Interviewer: How does a nanobody grip a surface where aromatic and aliphatic side chains lie among acidic ones? It has to cover the greasy parts without stranding the charges. Here that surface belongs to the immunity protein Imm1 from Variovorax, possibly one domain of it.

The target sequence is: MIDVTLNGELRAVASPQALRTALARFDADLPHYELWLCVPDGPSLCMLRSGPDAWLMHLRHPGDPGFTSEGDTARDGVAHYTLSNGQVDEYPLAWCIGLPRCHDAVVHFFASAGGRFDGVAWRES

The starting nanobody is: EVQLVESGGGLVQTGDSLRLSCAASGSTPSIFISAWFRQAPGKQRELVARVISQGSILYADFAKVRFTISRDTAKQTVYLQMSSLRPEDTAVYYCAVQTPAGHYWGQGTQVTVSS

Modelled complex:
Amino acid sequence: MIDVTLNGELRAVASPQALRTALARFDADLPHYELWLCVPDGPSLCMLRSGPDAWLMHLRHPGDPGFTSEGDTARDGVAHYTLSNGQVDEYPLAWCIGLPRCHDAVVHFFASAGGRFDGVAWRES
Amino acid sequence: EVQLVESGGGLVQTGDSLRLSCAASGSTPSIFISAWFRQAPGKQRELVARVISQGSILYADFAKVRFTISRDTAKQTVYLQMSSLRPEDTAVYYCAVQTPAGHYWGQGTQVTVSS
């Protein structure tokens, strides 16, 4: 069972297909968001999105140093992100990958019960 | 860089309560996950509880009824309220946080529960 949480609200997701549809609606309806997928006592995936920019953090288990997405390393600068607790943070644009690829990674995590998607370049933290 | 300072441990009797605190300081990146782990002598370190930035909490089975994790984001502090303590809760308790830059551990605080 995978917990899906959007901006602090638990979402009922019945299938990978339902999740992909939901992601398209989240992108259409919200200017930014923090999305978590959590396997209890297992892997977690965070997608953090601000407008067209989004990046991922994958943890294999509680306490894992984790993996962060690696986008275009030549991109300078930062984007600003509003977290669910109200904090506004800056993160490198170099970590950002396209939204369709973020969706692929999120759906893969859900369908595989916590797998890390090979279509993303990951940097170990 | 994040520094974590645990406090609130000590020697108590069976049935007592303790509140552990973990204050984050230094360069204060956004904390995505705050967690408590424990390690008893001769045992592997195990998760007690964790809270993600969105507020979702996970407890280990042994902790679900007797322990409560909470956060004070203004103080950048995470707490573990432990009630009805038992000798098997004797362990070093470690605070941990996850940020996009990495994860960080405190030095640990000893909790000893006597009969």

Designer: The structures are models and the binding outcomes are computed estimates, none tested by experiment. Numbering runs sequentially along each chain, without an antibody scheme. Swapped residues are always the binder's, and the partners they touch are the target's.

Interviewer: What happens with Ser53→His/Gln54→Arg/Gln98→Asp/Pro100→Ala?

Designer: In CDR2, Ser53 hydrogen-bonds to target Glu34, and Gln54 to the backbone of Gly8 and Glu34. In CDR3, Gln98 touches Met57 and Leu59, while Pro100 meets Trp55, Tyr91 and Trp95. The candidate scores far below the start. It has no reliable placement, so no single swap can be blamed.

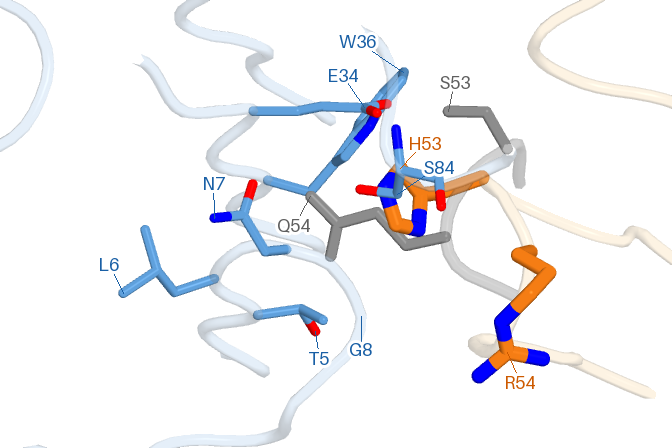
Gln54→Arg and Ser53→His overlaid on the earlier pose near target Gly8, Glu34 and Trp36, with old side chains gray, new ones orange and target residues blue. Only one of the repeated predictions is pictured each time, with dashes for its possible hydrogen bonds; the description keeps to bonds found in a majority of the models.

Interviewer: And Ser30→Asp/Phe32→Tyr/Ser53→Arg/Gly102→Ala?

Designer: In CDR1, Ser30 hydrogen-bonds to target Gln87 and Asp89, and Phe32 sits in a hydrophobic patch including Trp55, Met57 and Leu83. Ser53 bonds to Glu34, and CDR3's Gly102 has no steady partner. The predicted loss is large, and the pose uncertain. Repulsion from Asp89 or a buried tyrosine hydroxyl might contribute.

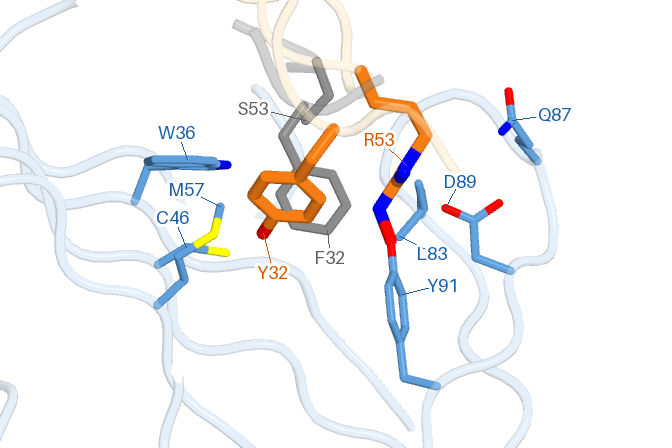
Phe32→Tyr and Ser53→Arg, with target Trp36, Met57, Leu83 and Tyr91.

Interviewer: What about Ile33→Thr?

Designer: This CDR1 isoleucine rests against target Trp36. The prediction is essentially unchanged, so the start remains the working design. Threonine only grazes Trp36 and Leu59, but new contacts from binder Phe37 to Gly63 and binder Gln98 to Pro65 may compensate.

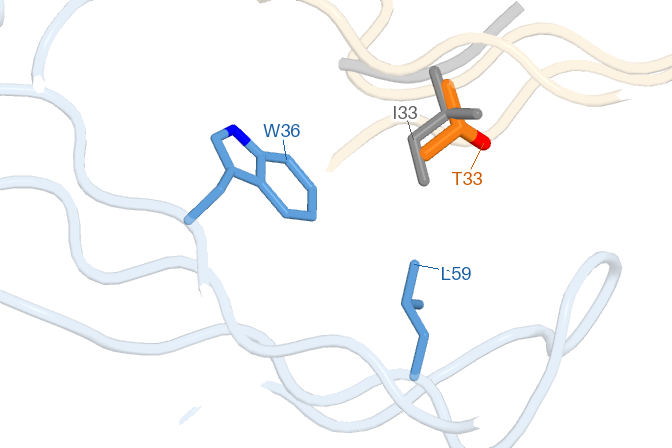
Ile33→Thr beside target Trp36 and Leu59.

Interviewer: How does Ser53→Arg do alone?

Designer: Serine supplies the hydrogen bond to target Glu34. The candidate scores about level and is not kept. Arginine forms a salt bridge with Glu34, bonds to Asn85 and touches Trp36 and Leu83, while binder Phe32 loses Tyr91. The cost of desolvating and ordering a long side chain may cancel the additions.

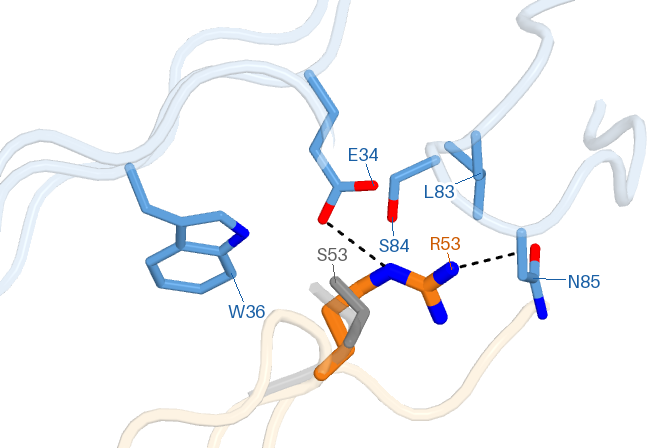
Ser53→Arg with target Glu34, Trp36, Leu83 and Asn85.

Interviewer: And Ser30→Tyr/Ser53→Tyr/Gln54→Arg/Gln98→Ser?

Designer: All four original residues make hydrogen bonds, the serines to target Gln87, Asp89 and Glu34, the glutamines to the backbone at Gly8, Glu34 and Pro65. This is a far poorer predicted binder. No dependable pose emerges, so crowding at those polar sites is only a guess.

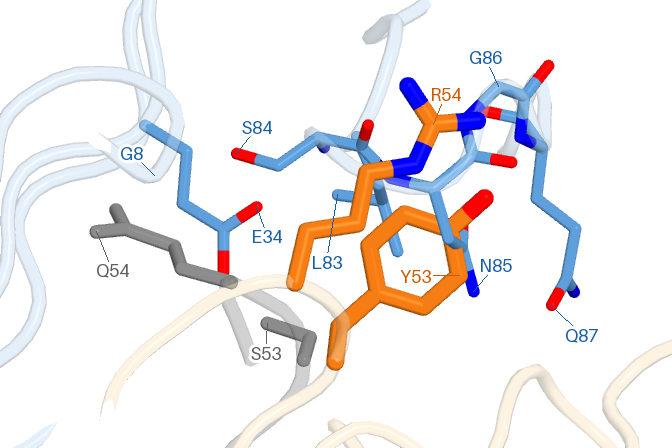
Gln54→Arg and Ser53→Tyr overlaid on the earlier pose, near target Gly8, Glu34 and Asn85.

Interviewer: What comes of Ser30→Val/Ile33→Gly/Ser53→Leu/Pro100→Leu?

Designer: The serines hold those same polar partners, Ile33 touches target Trp36, and Pro100 meets the aromatic cluster of Trp55, Tyr91 and Trp95. A large predicted loss follows, with the binding geometry unresolved. Removing both hydroxyls could matter, though the swaps cannot be separated.

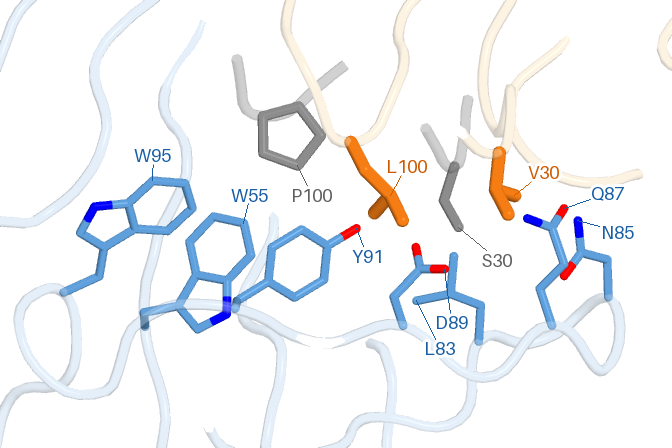
Pro100→Leu and Ser30→Val overlaid on the earlier pose, with target Trp55, Gln87, Asp89 and Trp95.

Interviewer: And Arg50→Leu?

Designer: Arg50, in CDR2, only brushes target Cys38. The candidate scores plainly below the working design and cannot be placed with confidence. So faint a contact doesn't explain that; perhaps arginine supports the binder's own shape.

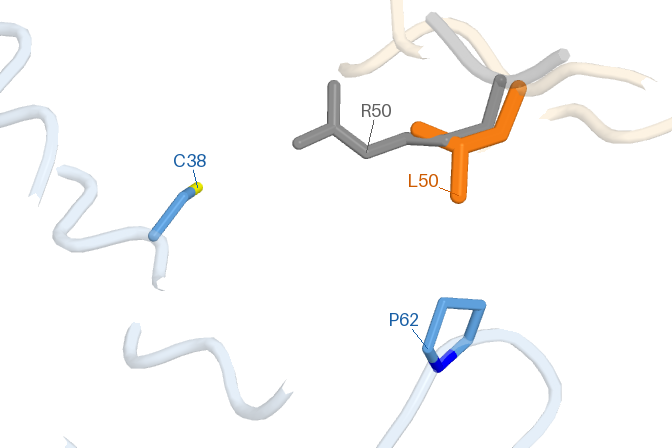
Arg50→Leu near target Cys38 and Pro62.

Interviewer: What about Gln54→Asn?

Designer: Glutamine lies against target Thr5, Asn7, Gly8, Glu34 and Trp36, with its hydrogen bonds to the backbone. The swap gives a predicted gain and enters the working design. Asparagine bonds to Thr5 and keeps Trp36, while binder Phe37 gains Gly63 and binder Phe32 loses Cys46. The shorter amide may let the loop seat more comfortably.

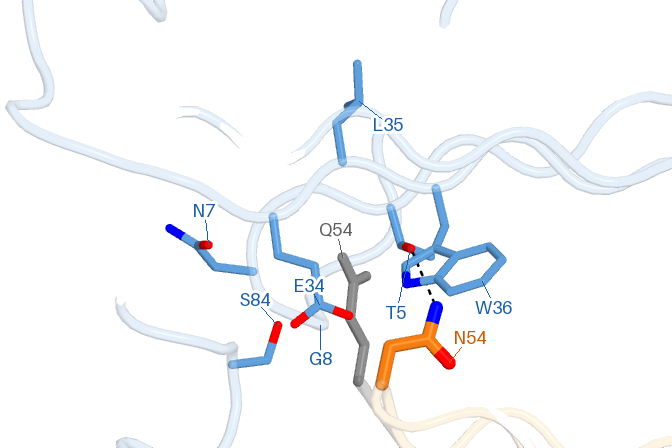
Gln54→Asn among target Thr5, Gly8, Glu34 and Trp36.

Interviewer: And Asn54→Arg?

Designer: That replaces the amide touching target Thr5 and Trp36. The result is a far poorer predicted binder with no trustworthy pose. A long, charged side chain probably fits badly in this corner.

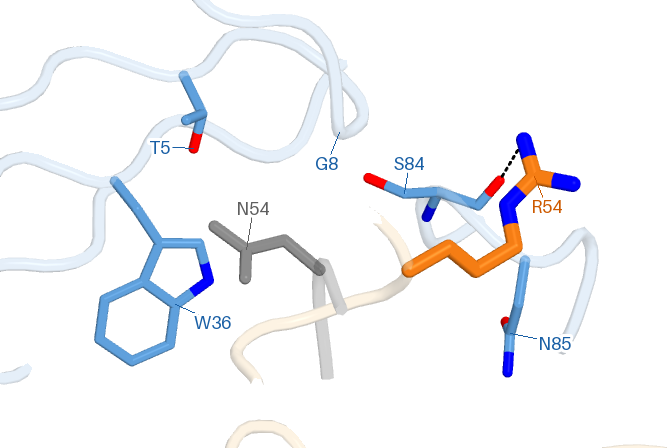
Asn54→Arg near target Thr5, Gly8 and Trp36.

Interviewer: How does Pro100→Ala/His103→Val fare?

Designer: Pro100 meets the target's aromatic cluster, and His103, also in CDR3, touches Gly63 and Pro65. The candidate scores far above the working design and replaces it. Alanine keeps the cluster, and valine keeps Pro65. Elsewhere, binder Phe32 gains Leu48, binder Asn54 trades its Thr5 bond for contact with Gly8, and binder Gln98 loses Met57. Smaller side chains may let CDR3 settle better, but neither swap can take the credit alone.

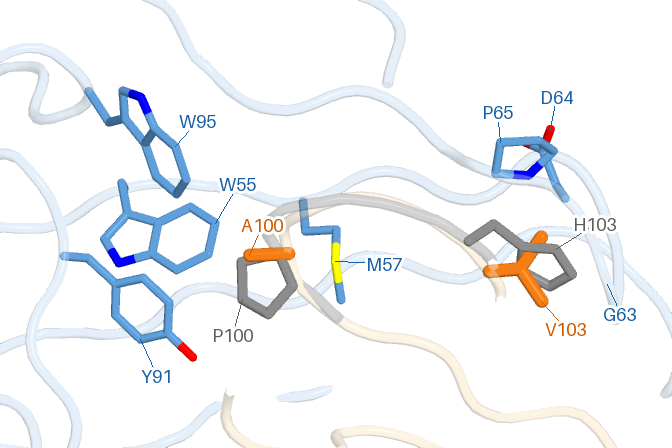
Pro100→Ala and His103→Val with target Trp55, Pro65, Tyr91 and Trp95.

Interviewer: And Asn54→Ala/Leu58→Tyr?

Designer: Asn54 now rests on target Gly8 and Trp36, while CDR2's Leu58 hardly reaches Asp41. The predicted loss is large. Tyrosine lies against Pro40 and Asp41, but alanine only skims its neighbors, suggesting that position 54 is underfilled.

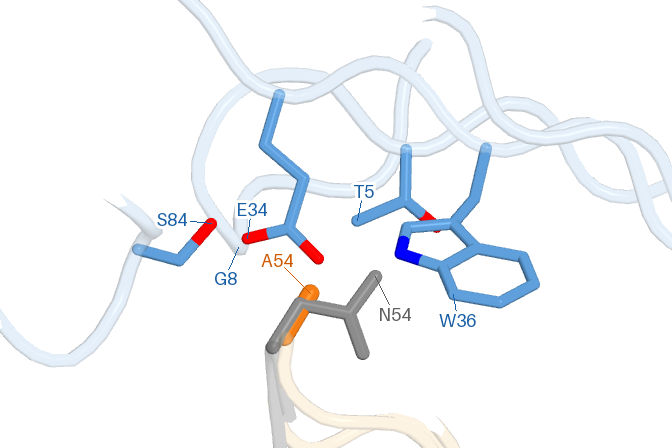
Asn54→Ala near target Thr5, Gly8, Glu34 and Trp36.

Interviewer: What about Asn54→Ala/Gln98→Trp?

Designer: Asn54 has the same partners, and Gln98 touches target Leu59 and bonds to the Pro65 backbone. This scores far below the working design. Tryptophan covers Leu59, Gly63 and Asp64 and makes backbone hydrogen bonds, but alanine again makes little contact, and binder Ser30 loses its side-chain bonds. Ala54 is the shared suspect, though it is not isolated.

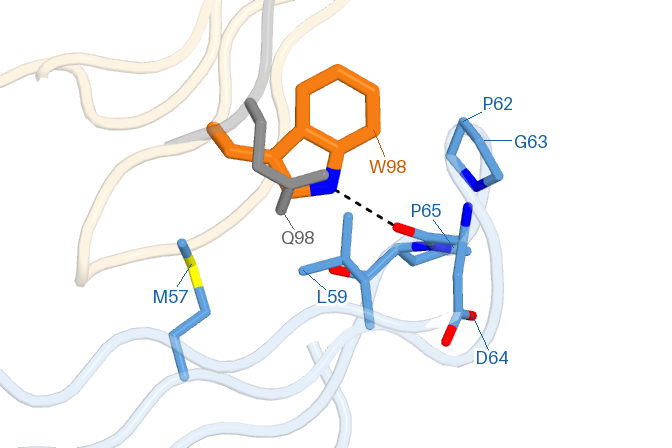
Gln98→Trp with target Leu59, Gly63, Asp64 and Pro65.

Interviewer: And Phe32→Val/Ile33→Leu/Ser53→Tyr/Gly102→Ile?

Designer: Phe32 fills the target's hydrophobic patch, Ile33 touches Trp36, Ser53 bonds to Glu34, and Gly102 grazes Pro65 and Ser125. The candidate is a much poorer predicted binder, without a credible pose. Valine may be too short for the patch, but any of the swaps could contribute.

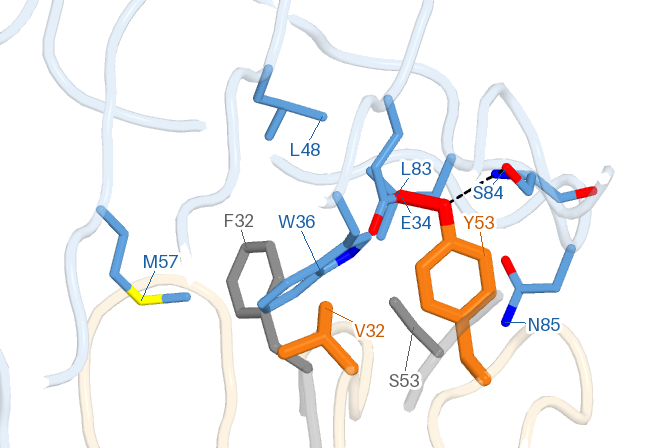
Phe32→Val and Ser53→Tyr with target Glu34, Trp36, Met57 and Leu83.

Interviewer: What happens with Pro29→Phe/Phe32→Leu/Ile52→Met/Gln98→Trp?

Designer: CDR1's Pro29 has no lasting contact, Phe32 occupies the patch, CDR2's Ile52 touches target Trp36, and Gln98 meets Leu59 and Pro65. This is a better predicted binder, and all four swaps carry forward. Phe29 reaches Tyr91 and Trp95, Leu32 retains Trp55, Met57 and Leu83, and Met52 spans Trp36 and Cys38. Trp98 covers Leu59, Pro62 and Gly63 and bonds to the Asp64 backbone. Broader nonpolar coverage plausibly explains the joint gain.

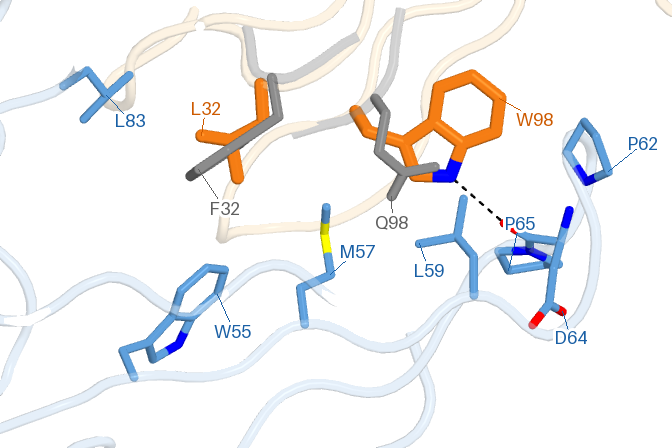
Phe32→Leu and Gln98→Trp with target Trp55, Met57, Leu59 and Asp64.

Interviewer: And Ser30→Thr/Ser56→Asn?

Designer: Ser30 bonds to target Gln87 and Asp89, whereas CDR2's Ser56 has no regular partner. The prediction hardly moves, and the working design stays. Threonine keeps the Asp89 bonds and touches Leu83 in place of Gln87, while Asn56 just brushes Asp3. Retaining the hydroxyl probably makes this tolerable.

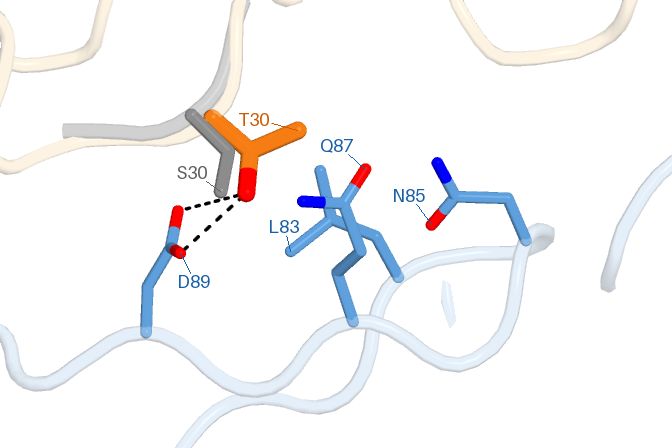
Ser30→Thr beside target Leu83, Gln87 and Asp89.

Interviewer: How about Ser30→Met/Leu32→Pro/Ser53→Pro/Leu58→Ile?

Designer: The serines bond to target Gln87, Asp89 and Glu34, Leu32 sits in the patch, and Leu58 grazes Asp41. There is a large predicted loss and no settled placement. The prolines may distort their loops, and both hydroxyls are gone.

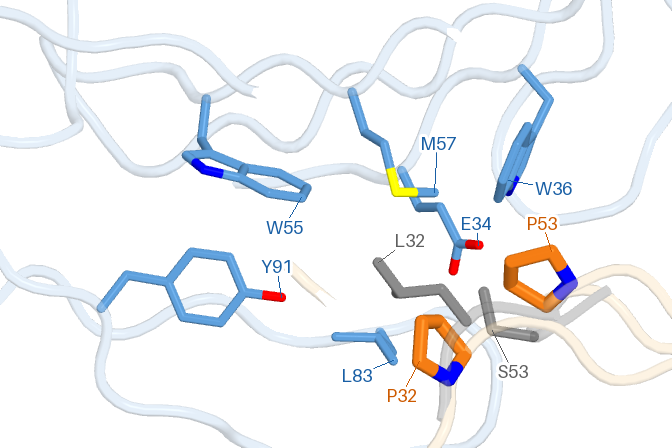
Ser53→Pro and Leu32→Pro overlaid on the earlier pose, with target Glu34, Trp36, Trp55 and Met57.

Interviewer: And Leu32→Thr?

Designer: Leucine nestles against target Trp55, Met57 and Leu83. The candidate scores far below the working design. Threonine finds no steady partner and the pose shifts, with binder Phe29 losing Tyr91 and Trp95 and binder Ser30 losing its Gln87 bond. That suggests a hydrophobic residue here anchors CDR1.

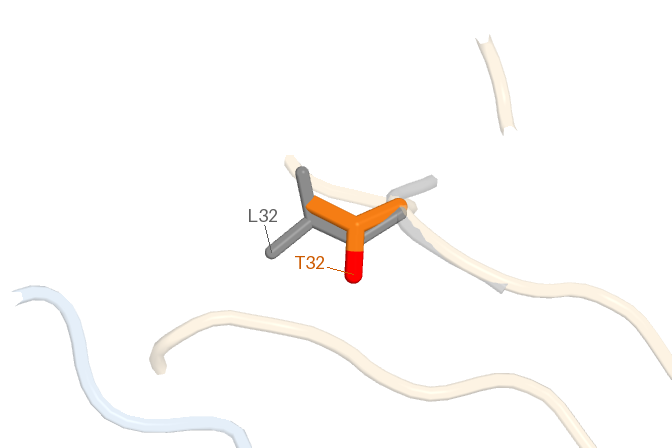
Leu32→Thr, with the earlier binder overlaid on the new pose.

Interviewer: What does Ile33→Trp do?

Designer: Isoleucine still leans on target Trp36. The swap brings a large predicted loss. Tryptophan reaches Trp36, Leu59 and Pro62, but binder Leu32 loses Trp55 and binder Leu47 loses Pro62. Since the smaller threonine is tolerated in the starting design, the likely trouble is bulk displacing neighboring contacts.

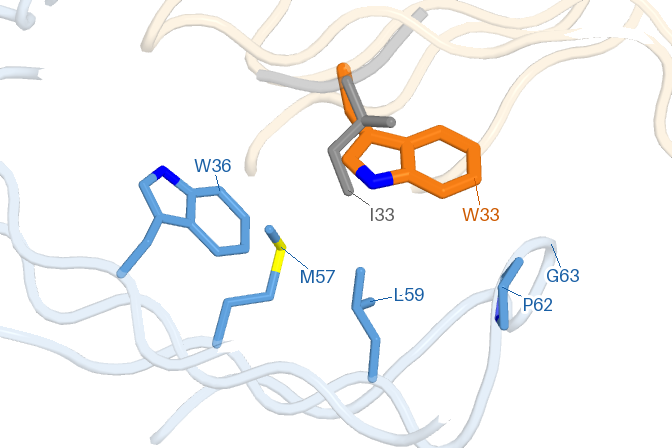
Ile33→Trp with target Trp36, Leu59 and Pro62.

Interviewer: Which design comes out best overall?

Designer: The one carrying Pro29→Phe/Phe32→Leu/Ile52→Met/Gln54→Asn/Gln98→Trp/Pro100→Ala/His103→Val. It is a far better predicted binder than the start, with a confidently modeled interface.

Its sequence is: EVQLVESGGGLVQTGDSLRLSCAASGSTFSILISAWFRQAPGKQRELVARVMSNGSILYADFAKVRFTISRDTAKQTVYLQMSSLRPEDTAVYYCAVWTAAGVYWGQGTQVTVSS

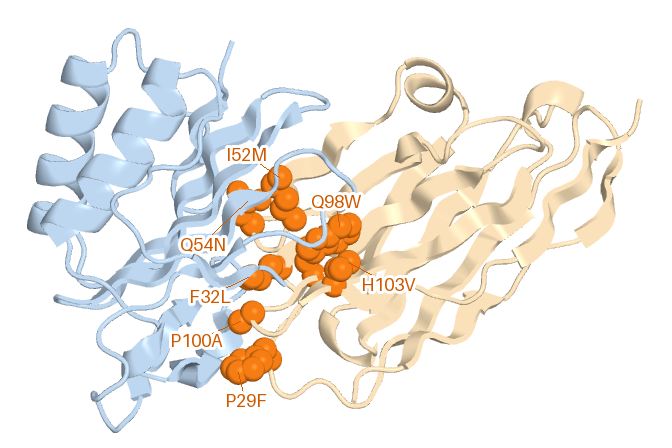
The whole final complex, with the target pale blue, the binder pale orange and side chains that differ from the start as orange spheres.

Interviewer: So what does this target want from a binder?

Designer: The predictions favor a substantial hydrophobic side chain at binder position 32, leucine or phenylalanine, against target Trp55, Met57 and Leu83. Around it they favor Phe29 and Ala100 on the aromatic cluster, Met52 on Trp36, and Trp98 and Val103 along the target stretch from Leu59 to Pro65, although the evidence for these comes from grouped swaps.

At the polar edge they favor asparagine at binder position 54, and the best-scoring designs keep a small hydroxyl at 30, facing Asp89, and a hydrogen-bond donor at 53, facing Glu34. A salt bridge there brings no clear predicted gain. The predictions argue against threonine at 32, tryptophan at 33, leucine at 50, and arginine or probably alanine at 54. Added contacts are not enough in themselves, especially when a bulky side chain disturbs the hydrophobic anchor beside it.